Client: How does an antibody grip a site where acidic side chains lie among lysines and scattered hydrophobic groups? The target is an SMI1/KNR4 family protein from Bacillota.

Target sequence: MNYETLFDLFDRKCRNIDETSFYFKTDPNEVEHYIGYLPQYEMPYWVGYCDIENGWECKTAKELFEAPIFDGKSIKDRWNEIVLISIGGINFDEWKIDYCL

Starting antibody Fv: VH: EVQLQESGPSLVKPSQTLSLTCSVTGDLISIPRLSWIRKFPGNKLEYMGYIDNSGSTLYHPSLKSRISITRDTSKNQYYLQLNSVTTEDTATYYCASLRSNVWGAGTTVTVSS VL: DIVLTQSPATLSVTPGDSVSLSCRASQSVDDDLHWYQQKSHESPRLLIKYASILLSGIPSRFSGSGSGTDFTLSINSVETEDFGMYFCQQIDFSPYTFGGGTKLEIK

Computed backbone of the complex, before any changes:
């Protein structure tokens, strides 16, 4: 999956994107990172507490994907290092089958 | 520090079910995905499938109708069942956590009448 | 299924030689390719992940390159402990297929 595809899922507020997870190829421990979208909140886009103590929230997909949260760089900056684990709580291997990528 | 060990029968008759256990020992559970891989005579490897820490599974399509991978977190054990075996299922079976590069020693299963 | 073709099937070398092992995929797998070593009577071990990332604890004489369909594992100055089987595996699309292997043996 390319960056534009995941960004569009978030920017368009597609169904079943809350709790999307990934790790960086370059991290020898392959620590899992979590992001999501909860439309009931004023700041509905979020990054989990594994990356920011008590989490972090913002108003737009652009803010989420361009914030320098991950070792001083953004999801956009580090896209080539990212391995998706799940989208919307669905294992990415299963997600790819269900959504015909 | 984490160790995996396969156990089960070394001989199974055709049409029976092959049942293997993967036991986890050492300091702890950091197996986000437990995989089963087998090696056929002639050094051919096949990825059979996995179970992840949410309990979700993915199976090789050619095995999907007869494979089951399960776990018991209270016993730190993972299980492989392969139904309706034939001589083509004769192989050395491994459980592995591929992301952490931890493999069991392997257990050789012969399917023969 | 994605077919991985490894060549040569056997590579006979003298310790100190430098060698390259080929893995070709039937369709693009991007950089989603791993390299494993398996010595006689041992379990496989992962050497290189994502085509070029060397795992911690693996000697620096091992390196990987390539993307898409053509991949290479290189060993600079083969040592006696390096003899054995080498397999590539793609992890881009299930099933995660392995190549047929290359046997690295002493000349």
């Amino acid at each position: 999956m390319n960056y534009e595809t995941l960004f569009d899922l978030f920017d368009r507020k597609c169904r079943n994107i809350d709790e999307t997870s990934f790790y960086f190829k370059t991290d020898p421990n392959e620590v899992e990172h979590y992001i999501g979208y909860l439309p009931q909140y004023e700041m509905p886009y979020w990054v989990g507490y594994c990356d920011i103590e008590n989490g972090w929230e913002c108003k737009t997909a652009k803010e989420l994907f361009e914030a320098p949260i991950f070792d001083g760089k953004s999801i956009k900056d580090r896209w080539n290092e990212i391995v998706l684990i799940s989208i919307g709580g669905i294992n990415f291997d299963e997600w790819k089958i269900d959504y015909c990528l | 520090e984490v160790q995996l060990q396969e156990s089960g029968p070394s001989l199974v008759k055709p049409s029976q079910t092959l049942s293997l256990t993967c036991s986890v020992t050492g300091d702890l559970i950091s197996i986000p995905r437990l995989s089963w891989i087998r090696k056929f005579p002639g050094n051919k490897l096949e990825y059979m499938g996995y179970i992840d820490n949410s309990g979700s599974t993915l199976y090789h399509p050619s095995l999907k109708s007869r494979i089951s991978i399960t776990r018991d977190t209270s016993k730190n054990q993972y299980y492989l069942q392969l139904n309706s075996v034939t001589t083509e299922d004769t192989a050395t079976y491994y459980c592995a956590s591929l992301r952490s590069n931890v493999w069991g020693a392997g257990t050789t299963v012969t399917v023969s009448s | 299924d994605i077919v991985l073709t490894q060549s040569p099937a056997t590579l006979s070398v003298t310790p100190g030689d430098s060698v390259s092992l080929s893995c070709r995929a039937s369709q693009s797998v991007d950089d989603d390719l791993h390299w494993y070593q398996q010595k006689s009577h041992e379990s496989p071990r992962l050497l290189i992940k994502y085509a070029s990332i060397l795992l911690s604890g693996i000697p620096s004489r091992f390196s990987g390159s390539g993307s898409g369909t053509d991949f290479t594992l290189s060993i600079n100055s083969v040592e006696t402990e390096d003899f054995g089987m080498y397999f590539c595996q793609q992890i881009d699309f299930s099933p995660y297929t392995f190549g047929g292997g290359t046997k690295l043996e002493i000349k």

Consultant: It has to repay the cost of stripping water from those charges with well-placed partners. All structures and binding effects I describe are computed, not measured. Numbering is sequential along each chain, and antibody residues are marked heavy or light.

Client: What happens with heavy R33S, R99F and N101E?

Consultant: A large predicted loss, with no reliable placement on the target. In the parent sequence, heavy R33 pairs with target D93. Heavy R99, in CDR-H3, lies against target Y23, forms a salt bridge with E30 and hydrogen-bonds to its backbone. Serine and phenylalanine cannot supply those charges. Heavy N101 has no steady contact to lose.

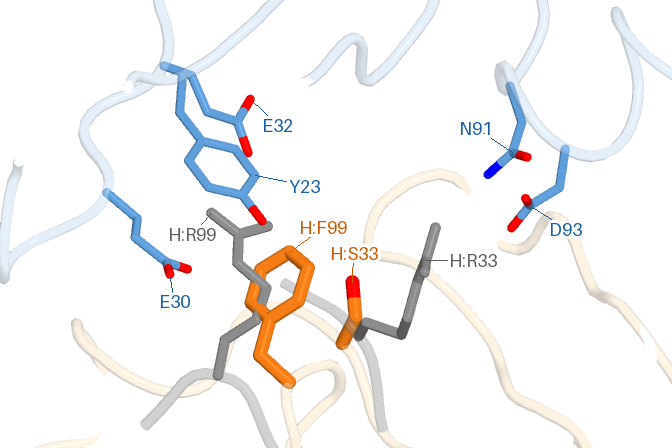
Heavy R99F and R33S overlaid on the parent pose near target Y23, E30 and D93, with old side chains gray, new ones orange and target residues blue. Only one of the repeated predictions is pictured each time, with dashes for its possible hydrogen bonds; the text goes by what most predictions agree on, which may be fewer bonds.

Client: And heavy R33N with Y50K?

Consultant: These are expected to hurt badly, and no dependable pose emerges. Besides the salt bridge from heavy R33, they remove a CDR-H2 tyrosine that hydrogen-bonds to target N91 and D93. Their separate effects are unknown.

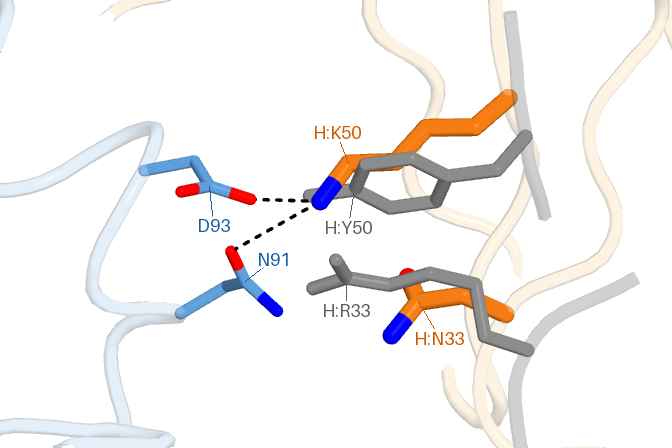
Heavy Y50K and R33N beside target N91 and D93.

Client: What about light I91R, in CDR-L3?

Consultant: It is predicted to be beneficial and joins the parent sequence. Neither side chain touches the target steadily, but light Y96 now packs against target D93 as well as hydrogen-bonding to it. The effect may be indirect, through loop shape or added positive charge near an acidic surface.

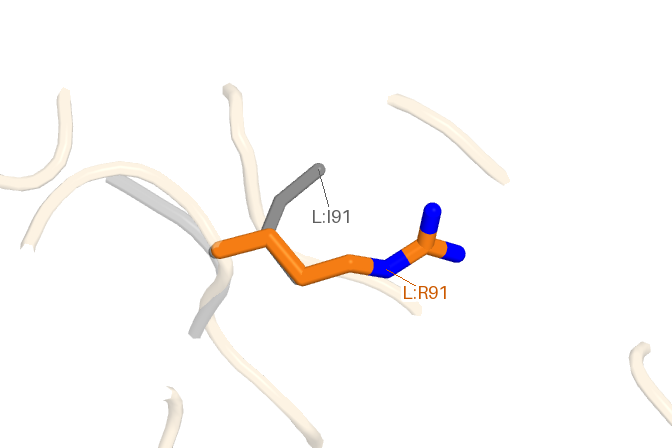
Light I91R, with no target residue close enough to draw.

Client: Suppose we add heavy R33E, light D32S and light L55I?

Consultant: That is a predicted gain, and all three carry forward. Heavy R33 gives up its salt bridge with target D93, and none of these positions now has a steady contact. The contacts do not explain the gain, but that bridge is evidently dispensable here.

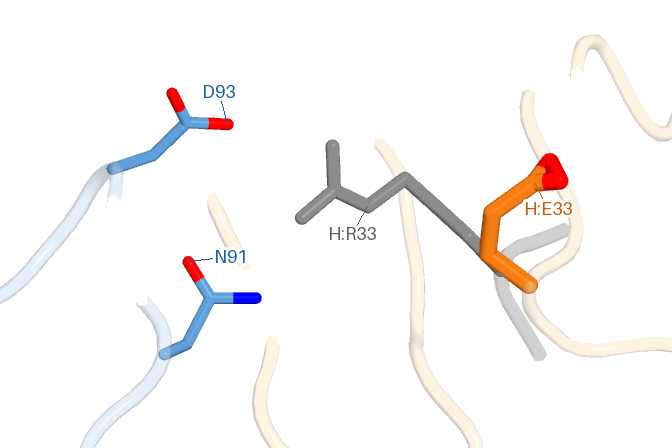
Heavy R33E near target N91 and D93.

Client: How do heavy L58K, heavy R99V and light I53Q fare?

Consultant: They are predicted to be strongly deleterious, leaving the pose uncertain. Heavy L58 rests against target D93 and light I53 against K25, and both become polar. Heavy R99 by now pairs with both target E30 and E32, which a short, uncharged valine cannot do.

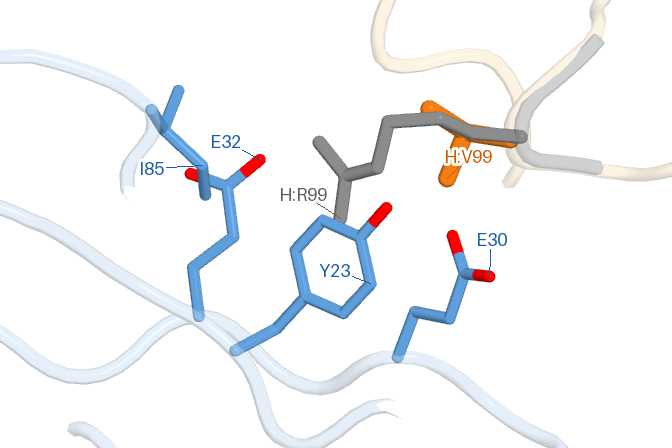
Heavy R99V overlaid on the parent pose near target Y23, E30 and E32.

Client: And heavy R99H with light Y50F and Y96A?

Consultant: Expect them to hurt severely; the model finds no convincing arrangement. Histidine is shorter than arginine and mostly neutral. Light Y50F deletes the hydroxyl that bonds to target Y23, while light Y96A removes both the hydrogen bond and the packing at D93.

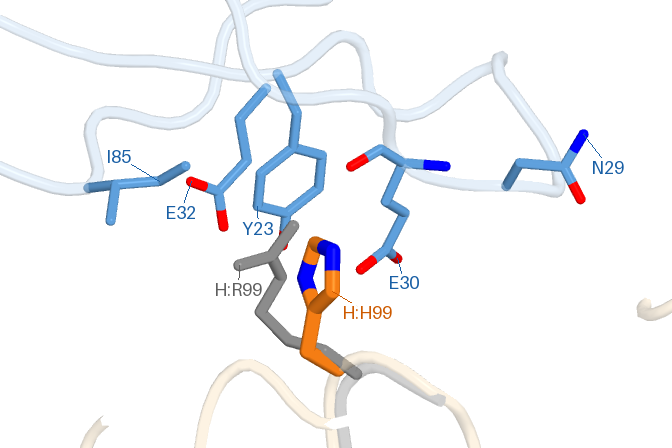
Heavy R99H overlaid on the parent pose near target Y23, E30 and E32.

Client: What do heavy P32K and N53K do?

Consultant: They are expected to help, and both enter the parent sequence. Heavy P32, in CDR-H1, only grazes target E32, whereas the lysine hydrogen-bonds to the backbone of N29 and packs against E30. In CDR-H2, heavy N53 has no steady partner, but lysine forms a salt bridge with target E32. Long, positive side chains plausibly suit this acidic loop, though the credit cannot be divided.

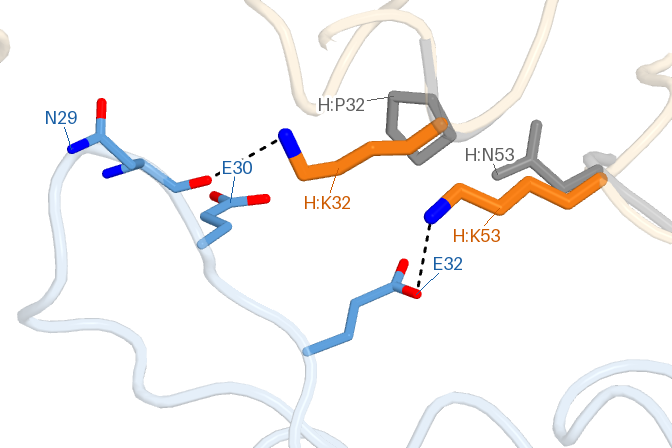
Heavy P32K and N53K beside target N29, E30 and E32.

Client: Where do heavy Y50K, heavy D52G and light D92E leave us?

Consultant: With a predicted loss. The lysine makes a salt bridge with target D93, but replaces the tyrosine's hydrogen bonds to N91 and D93 and its packing on N91. Glycine drops the hydrogen bond from heavy D52 to N91. Light E92 keeps the backbone bond to target K96. The new charge pair apparently does not make up for releasing N91.

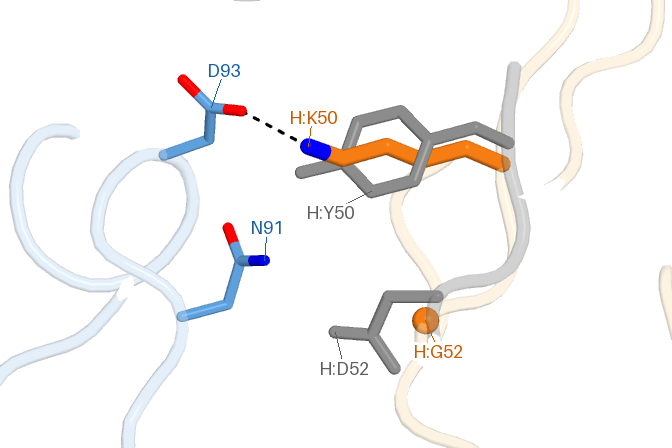
Heavy Y50K and D52G beside target N91 and D93.

Client: What about heavy R99K with light D92G and F93I?

Consultant: The predicted loss is large, and no pose is trustworthy. Lysine keeps the charge but lacks arginine's flat, branched head, which may be what engages target Y23, E30 and E32 together. Glycine could also loosen CDR-L3 where its backbone bonds to target K96. Light F93 only brushes K96 and L101.

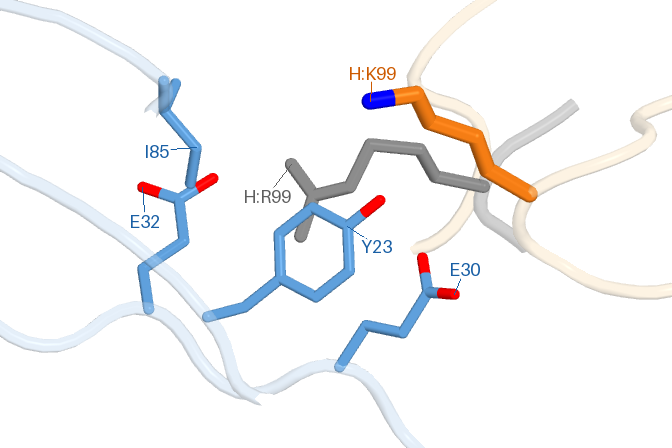
Heavy R99K near target Y23, E30 and E32.

Client: And heavy R99D with light Y50I?

Consultant: This design is predicted to be highly deleterious, with its placement unresolved. Aspartate would bring negative charge toward target E30 and E32. Isoleucine replaces a CDR-L2 ring that hydrogen-bonds to target Y23 and packs against Y23, K25 and V83.

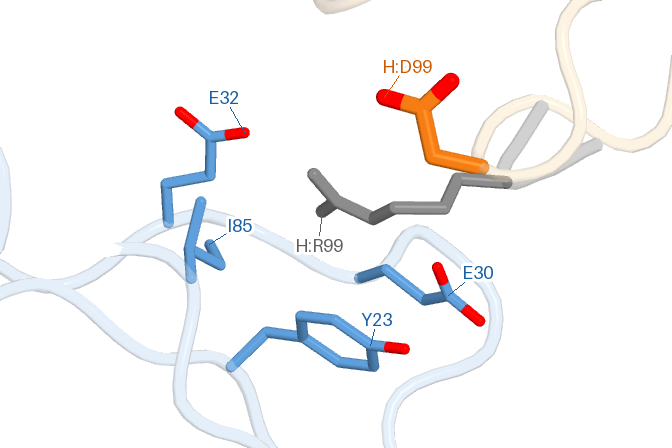
Heavy R99D overlaid on the parent pose near target Y23, E30 and E32.

Client: How does heavy Y50W with D52E compare?

Consultant: It is expected to hurt. Tryptophan still packs against target N91 but loses the tyrosine's hydrogen bonds. Glutamate keeps the bond to N91 and packs there too, yet comes close to target E94, a likely repulsion. Heavy K32 also trades its contacts with target N29 and E30 for packing on E32.

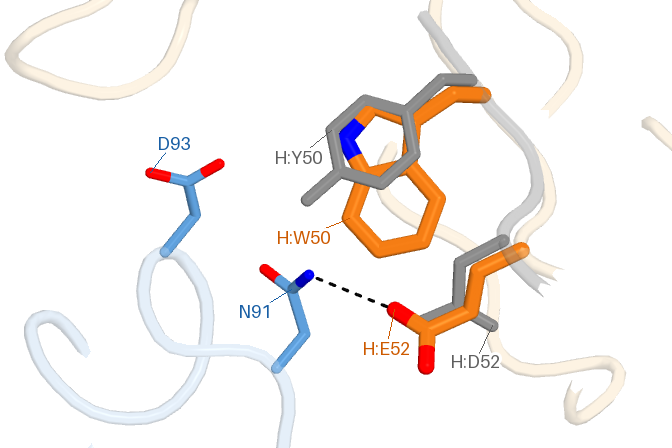
Heavy Y50W and D52E beside target N91 and D93.

Client: And heavy Y50F with D52N?

Consultant: A predicted loss as well. Phenylalanine merely skims target N91 and D93, and asparagine hardly reaches N91. The shapes change little but the hydrogen bonds vanish, suggesting that the hydroxyl, the carboxylate or both matter.

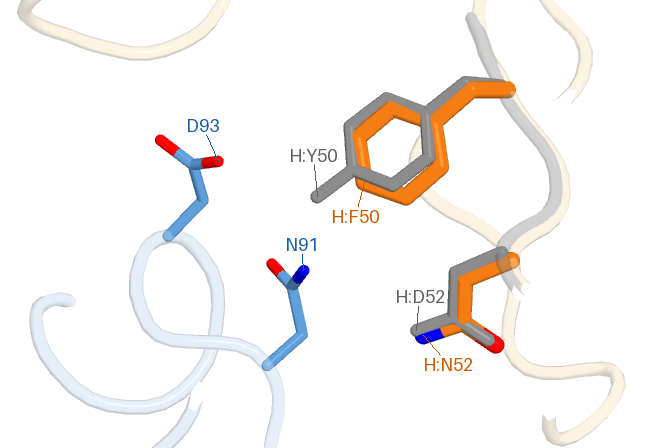
Heavy Y50F and D52N beside target N91 and D93.

Client: What comes of light I53F and Y96R?

Consultant: A large predicted loss. Phenylalanine keeps isoleucine's packing on target T26 but not on K25. Arginine, despite its complementary charge, makes no steady contact where tyrosine holds D93. Light R91 picks up target Y23 and E30, but heavy K32 stops packing on E30, heavy Y50 stops packing on N91, and light D92 loses its bond to K96. The interface seems to shift as a whole.

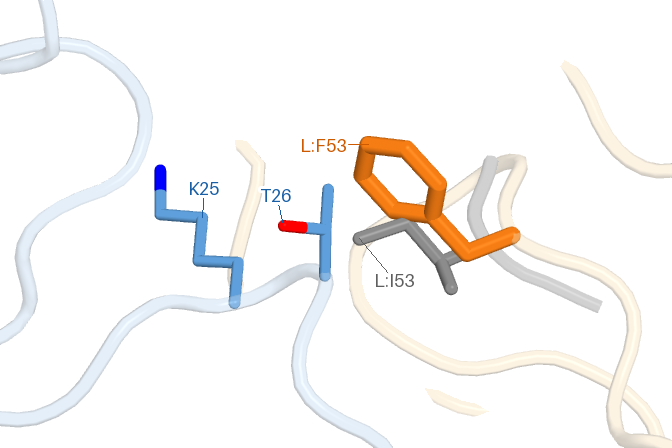
Light I53F beside target K25 and T26.

Client: Suppose we take heavy L58Y, heavy R99F and light Y96G?

Consultant: They are expected to hurt greatly, and the complex has no well-defined pose. Phenylalanine might lie against target Y23 but cannot pair with the glutamates. At target D93, glycine removes the light tyrosine's bond and packing, while a bulkier ring replaces the heavy leucine.

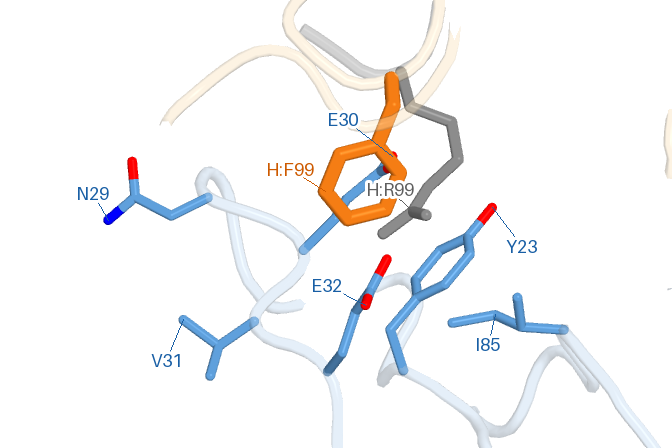
Heavy R99F overlaid on the parent pose near target Y23, E30 and E32.

Client: And heavy Y50L, heavy R99H and light Y96W?

Consultant: The prediction is strongly deleterious, again without a reliable pose. Both tyrosine hydroxyls that bond to target D93 disappear, and histidine is unlikely to reproduce arginine's salt bridges with E30 and E32.

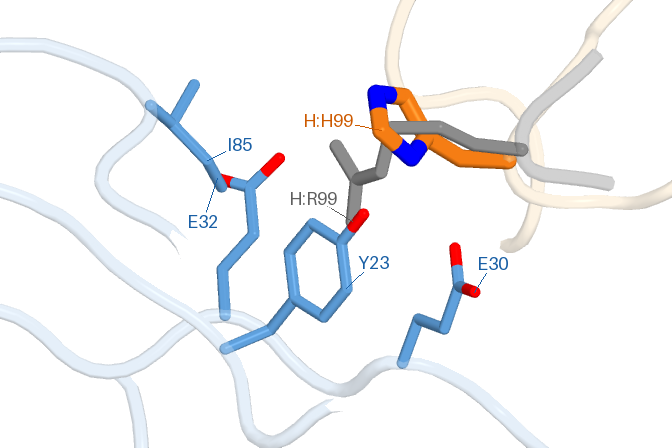
Heavy R99H near target Y23, E30 and E32.

Client: Which design comes out best overall?

Consultant: The one carrying heavy P32K, R33E and N53K with light D32S, L55I and I91R. It is a large predicted gain over the start, with moderate confidence in the modelled interface.

Final sequence: VH: EVQLQESGPSLVKPSQTLSLTCSVTGDLISIKELSWIRKFPGNKLEYMGYIDKSGSTLYHPSLKSRISITRDTSKNQYYLQLNSVTTEDTATYYCASLRSNVWGAGTTVTVSS VL: DIVLTQSPATLSVTPGDSVSLSCRASQSVDDSLHWYQQKSHESPRLLIKYASILISGIPSRFSGSGSGTDFTLSINSVETEDFGMYFCQQRDFSPYTFGGGTKLEIK

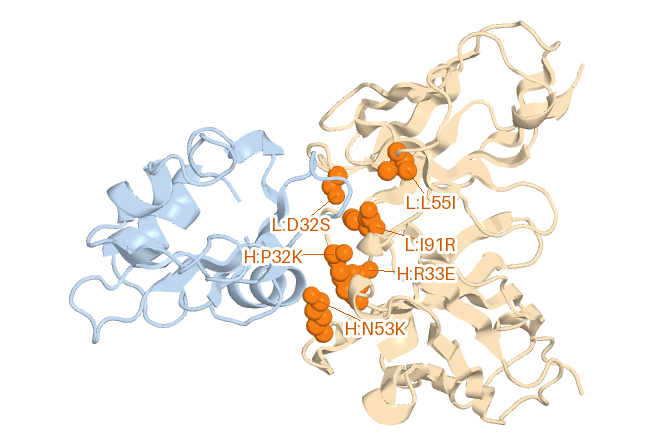
The final complex, with the target pale blue, the binder pale orange and side chains that differ from the start as orange spheres.

Client: So what does this target want?

Consultant: The predictions favor positive side chains facing the target's N29 to E32 loop: arginine at heavy 99, lysines at heavy 32 and 53, and light K49. Every design replacing heavy R99 brings a large predicted loss, though always alongside other mutations.

At target N91 and D93, they favor precise hydrogen bonding and packing from heavy Y50, D52 and L58 and light Y96. Around target Y23, K25 and V83, the preferred design keeps the ring and hydroxyl of light Y50, the compact light I53, and light D31 to pair with K25. The backbone at light 92 holds target K96.

They argue against removing those tyrosine hydroxyls, extending an acid toward target E94, or trading the tyrosines at D93 for positive charges.